# Side-chain substitutions in a nanobody against the UPF0250 protein YPO2600

The target was the UPF0250 protein YPO2600/y1174/YP_1113, taken as this sequence: MKTKLNELLEFPCSFTYKVMGIAEPQLVDQVVEVVQRHAPGEYTPQVKPSSKGNYHSVSITITATHIDQVETLYEELGNLELVKMVL

The starting binder was a nanobody (VHH) of 119 residues: EVQLVESGGGVVQPGRSLRLSCAASGFPLLIYGTSWVRQAPGKGLEWIGDIYLFGRTEYNPSLKSLVTISRDDSTNTLYLQMNSLRAEDTAIYYCAKTDPFDLDDYDLWGKGTLVTVSS

The site spanned target strand residues K18, M20, Y55 and K84 to L87, flanked by the S50 to N54 loop and the end of a helix around G78. The nanobody's CDR2 lay against the helix end and final strand, its CDR3 met the loop, and its CDR1 reached the target's termini.

Both chains are numbered sequentially, without an antibody numbering scheme. All complexes were modeled, and every binding outcome is a prediction drawn from them, not a measurement. Each round altered the working design, meaning the best variant up to that point.

## Round 1: D50K/L53Q

In CDR2, D50 grazed target Y55 and L53 rested against target V86. With D50K/L53Q, the binder was predicted to grip the target less well, and the pair was dropped. The variant could not be placed reliably, so neither the charge reversal nor the loss of a nonpolar side chain could be singled out.

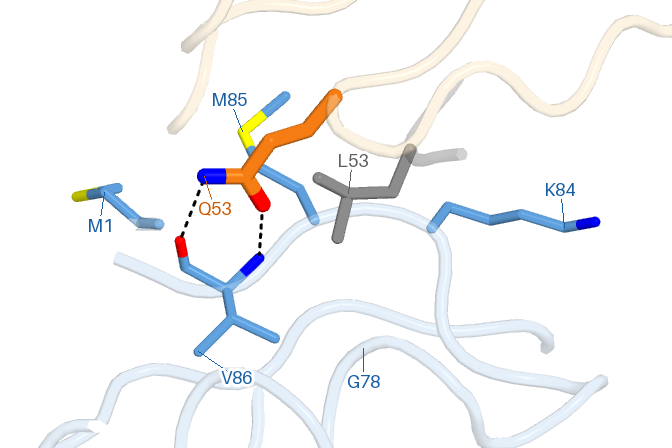
L53Q near target K84, M85 and V86, with the old side chain gray, the new one orange and target residues blue. Each close-up shows one of several predicted models, with close polar atoms joined by dashes; some don't hold up in repeat predictions, and the text doesn't count them.

## Round 2: G33I/D102L

G33 of CDR1 lightly touched target M85, while D102 of CDR3 lay against target S50 and S51 and hydrogen-bonded to the latter. The G33I/D102L change hurt predicted binding badly and was discarded. No dependable complex emerged. Crowding at binder position 33 and lost hydrogen bonds at 102 were both plausible causes.

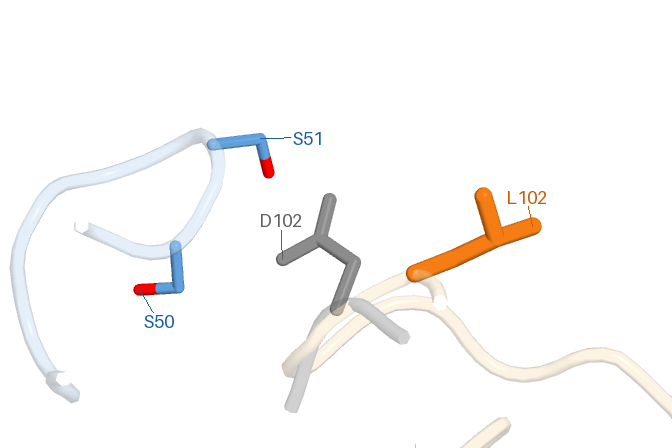
D102L, laid onto the earlier design's pose, beside target S50 and S51.

## Round 3: L103F

L103 of CDR3 nestled against target M20 and Y55. With L103F in place, predicted binding fell steeply, and leucine stayed. The variant's position on the target was uncertain. Since phenylalanine is also hydrophobic, the result suggested that this patch selects for size and shape as well as nonpolar character.

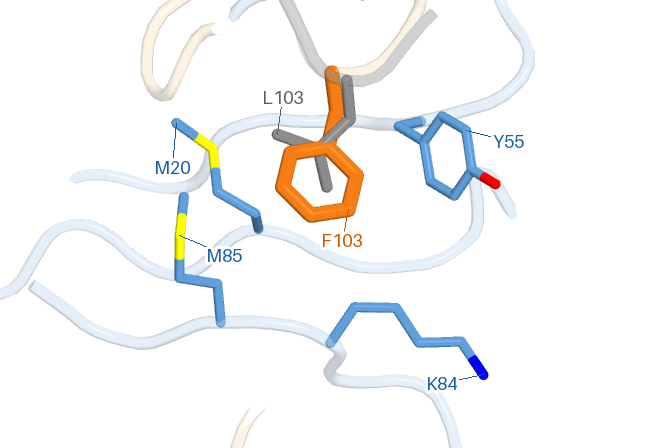
L103F among target M20, Y55, K84 and M85.

## Round 4: F54Y/L103N

F54 of CDR2 covered target G78 and N79, and binder L103 met target M20 and Y55. Computed binding after F54Y/L103N was far worse than that of the working design, which was retained. The model gave no trustworthy contacts. A small polar asparagine probably suited the nonpolar patch poorly, though the added tyrosine hydroxyl may have contributed.

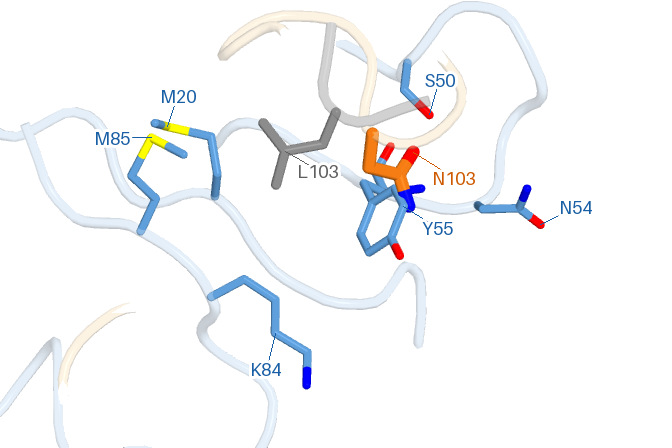
L103N, superimposed on the earlier design's pose, near target M20, Y55 and M85.

## Round 5: F101D

F101 of CDR3 made only glancing contact with target K18. With F101D, the binder was predicted to grip the target better, and this became the working design.

The aspartate formed a salt bridge with target K18, and the backbone of neighboring binder P100 gained a hydrogen bond to the same lysine. The benefit likely came from exchanging a little-used ring for a complementary charge.

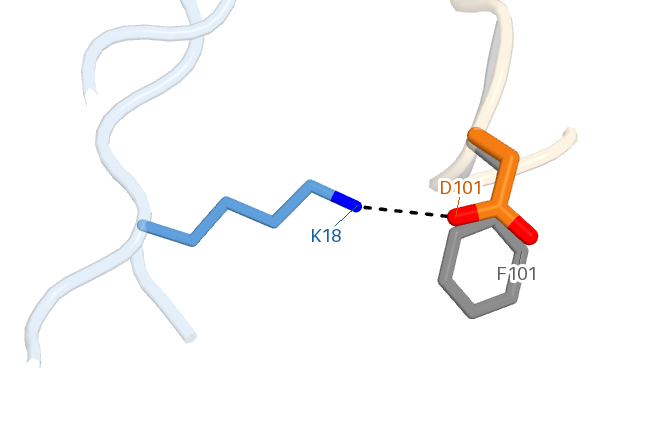
F101D beside target K18.

## Round 6: I31F

I31 of CDR1 leaned on target M1. The I31F change sharply weakened modeled binding and was not kept.

Phenylalanine still touched target M1. Elsewhere, binder L103 gained contact with target M85, and binder L53 lost contact with target G78. These small shifts did not explain so large a decline.

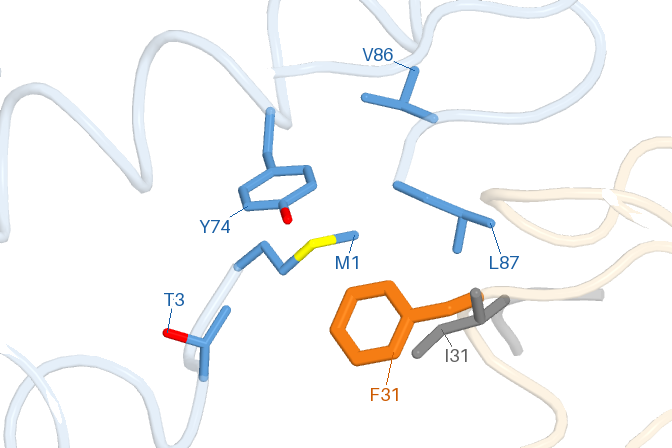
I31F with target M1, T3, Y74, V86 and L87.

## Round 7: Y52Q

Y52 of CDR2 lay along target K84. With Y52Q in place, predicted binding dropped a long way, so the working design stood.

Glutamine kept contact with target K84 and added a hydrogen bond to it. Binder L53 reached target Y74, while binder I31 left target M1. The new bond apparently could not replace a broad aromatic face against the lysine's long side chain.

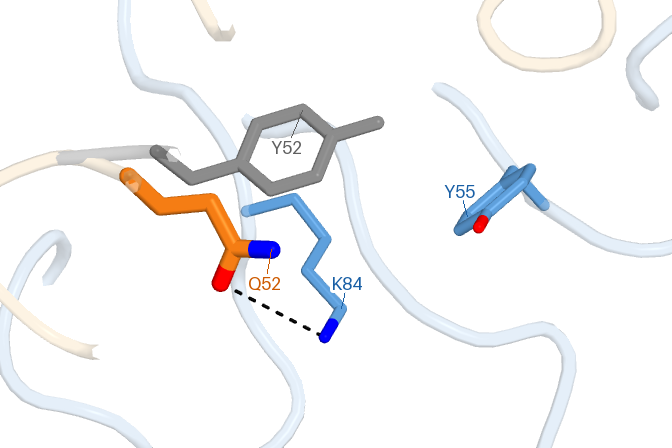
Y52Q next to target Y55 and K84.

## Round 8: Y52W

The same binder tyrosine, resting on target K84, was next changed to tryptophan. Predicted binding after Y52W was far better than that of the working design, and the substitution was carried forward with F101D.

W52 contacted both Y55 and K84 of the target. Binder Y32 gained contact with target M85, while binder I31 and T98 lost target M1 and M85, respectively. Together with the glutamine result, this suggested that the position rewards aromatic surface, with the larger indole bridging two target side chains.

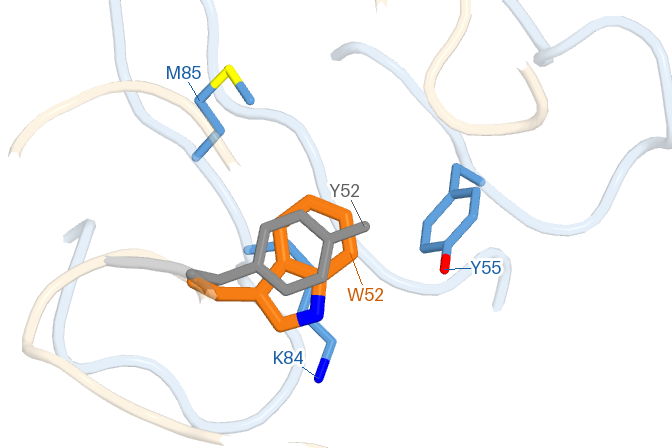
Y52W with target Y55, K84 and M85.

## Round 9: R56N/L103W

R56 of CDR2 hydrogen-bonded to the target backbone at G78 and V83, and binder L103 touched target M20, Y55 and M85. With R56N/L103W, the binder's predicted grip was far weaker, and both were rejected.

No reliable arrangement was obtained. Asparagine may have been too short to reach the backbone, and tryptophan too bulky where phenylalanine had already fared poorly, but the effects were not separated.

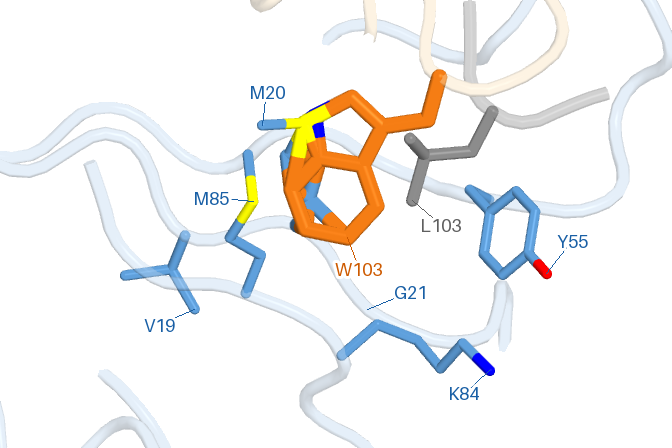
L103W among target M20, Y55, K84 and M85.

## Round 10: G33Q

Binder G33, which has no side chain, only brushed target M85. The G33Q change hurt computed binding, and glycine was retained.

Glutamine made marginal contact with target K84 and M85, and CDR2 contacts shifted. Binder W52 gained a hydrogen bond to the backbone of target V83 as binder R56 lost its own. Binder L53 exchanged contact with target V86 for K84 and M85, and lost its backbone hydrogen bond to target K84. The added bulk seemingly disturbed how CDR2 sat on the strand.

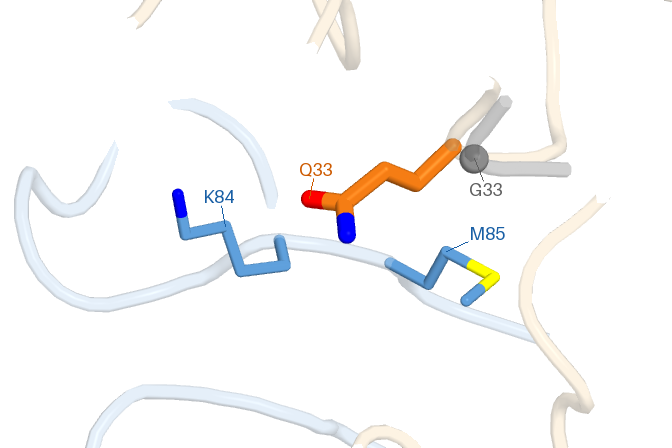
G33Q near target K84 and M85.

## Round 11: R56K/E58D

In CDR2, R56 bonded to the backbone of target G78 and V83, and E58 formed a salt bridge with target K84. With R56K/E58D in place, predicted binding rose, and both joined the working design.

K56 hydrogen-bonded to the backbone of target L80 as well as G78 and V83, and D58 preserved the salt bridge. Binder L53 traded contact with target G78 for M85. A compact ammonium group may fit well among the carbonyls at a helix end, although neither substitution could be credited alone.

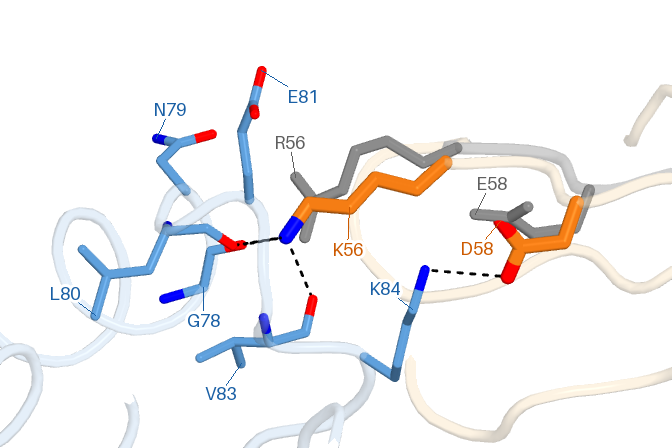
R56K/E58D with target G78, L80, V83 and K84.

## Round 12: L53Q/D102N

Binder L53 touched target M85 and V86 and paired its backbone with that of target K84. Binder D102 engaged target S50 and S51. Modeled binding after L53Q/D102N was worse than that of the working design, so neither was adopted.

N102 kept the aspartate's contacts. Q53 kept the backbone pairing and added hydrogen bonds to target Y74 and the V86 backbone. Binder F54 shifted from target E75 and N79 toward M85 and V86, and binder L103 lost target M85. Altered packing or the missing charge may have outweighed the extra bonds.

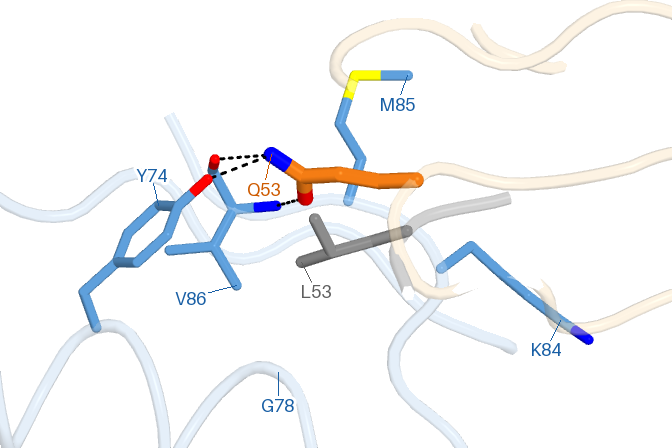
L53Q with target Y74, K84, M85 and V86.

## Round 13: L53I

Binder L53, lying along target K84 to V86, was replaced by its isomer. With L53I, the binder was predicted to grip about equally well, and leucine remained.

Isoleucine preserved the backbone hydrogen bond and touched target Y74, G78, K84, M85 and V86. Its wider contacts brought no clear benefit, suggesting that either aliphatic side chain covered this surface adequately.

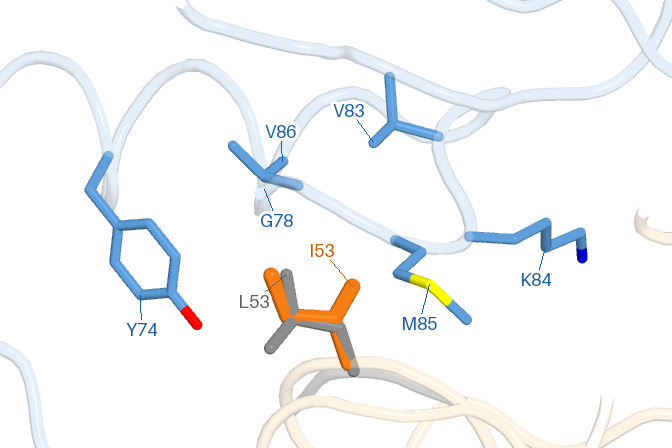
L53I among target Y74, G78, K84, M85 and V86.

## Round 14: D104L

D104 of CDR3 hydrogen-bonded to target S50 and N54 and to the target backbone from K52 to N54, and also touched target Y55. The D104L change severely hurt predicted binding and was set aside.

The variant had no well-defined placement. A carboxylate can gather several hydrogen-bond donors from a loop, whereas leucine accepts no hydrogen bonds through its side chain, which probably accounted for the loss.

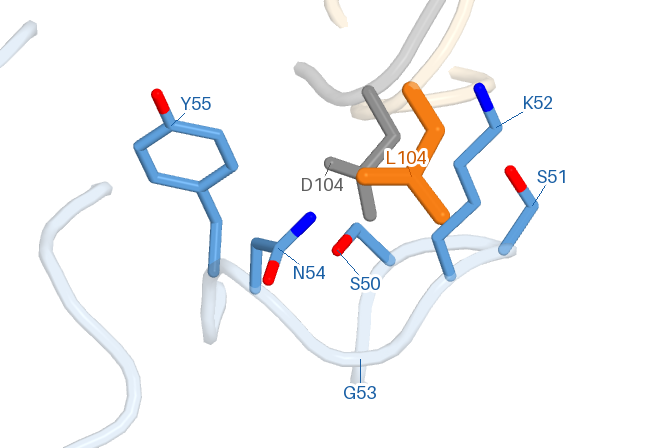
D104L, overlaid on the earlier design's pose, with target S50 through Y55.

## Round 15: K56M/P100S

Binder K56 bonded to the backbone of target G78, L80 and V83, while P100 of CDR3 bonded through its own backbone to target K18. With K56M/P100S in place, computed binding fell, and the pair was not kept.

S100 retained its bond, but M56 found no stable contact, although binder L53 regained target G78. Losing the lysine's hydrogen bonds was the likelier cause, though a loop loosened by removing proline could also have mattered.

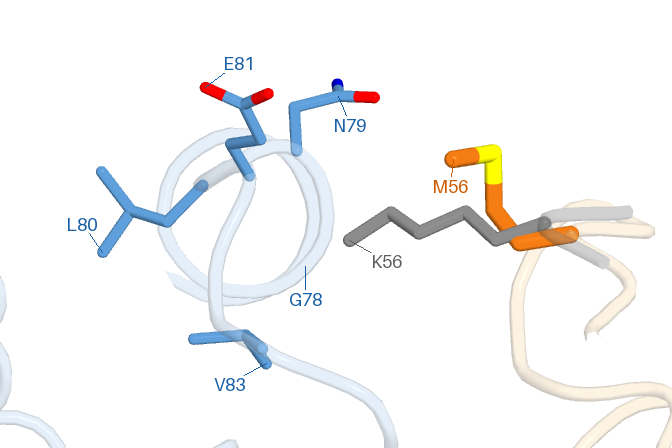
K56M near target G78, L80 and V83.

## Round 16: G33F

Binder G33 again began in slight contact with target M85. Predicted binding after G33F was far worse than that of the working design, which stayed unchanged.

The ring settled against target M85, and binder L53 gained target G78, so the contacts alone did not explain the result. Every variant with a side chain here fared worse, hinting at limited room or a backbone shape that favors glycine.

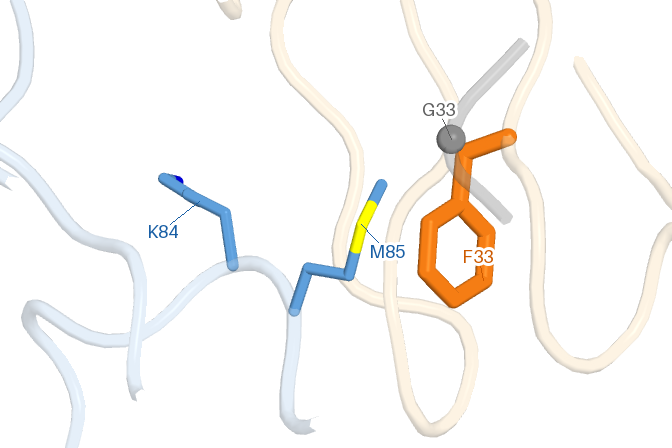
G33F beside target K84 and M85.

## The final design and the target's preferences

The best design carried Y52W/R56K/E58D/F101D and was predicted to bind far better than the start, with a confidently modeled interface: EVQLVESGGGVVQPGRSLRLSCAASGFPLLIYGTSWVRQAPGKGLEWIGDIWLFGKTDYNPSLKSLVTISRDDSTNTLYLQMNSLRAEDTAIYYCAKTDPDDLDDYDLWGKGTLVTVSS

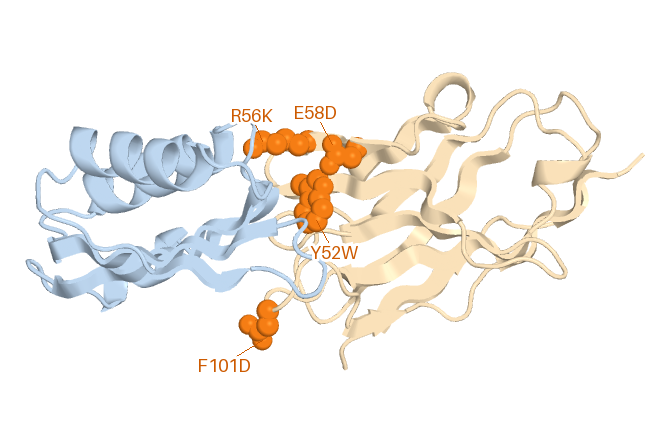
The final complex, with the target pale blue, the binder pale orange and side chains that differ from the start as orange spheres.

Across the target's strands, the predictions favored well-fitted nonpolar side chains: tryptophan at binder 52 against target Y55 and K84, leucine or isoleucine at binder 53 beside target M85 and V86, and leucine at binder 103 against target M20, Y55 and M85. Binder Y32 and F54 added aromatic cover over the final strand and the helix, though neither was varied alone.

Around this center, they favored matched polar groups. Aspartates at binder 58 and 101 paired with target K84 and K18, lysine at binder 56 met the backbone at the helix end, and aspartates at binder 102 and 104 held the target's S50 to N54 loop.

They disfavored bulk at binder 33, phenylalanine at 31 or 103, glutamine in place of the ring at 52, and variants that put nonpolar side chains at 56, 102 or 104. Added contacts or hydrogen bonds did not by themselves ensure better predicted binding.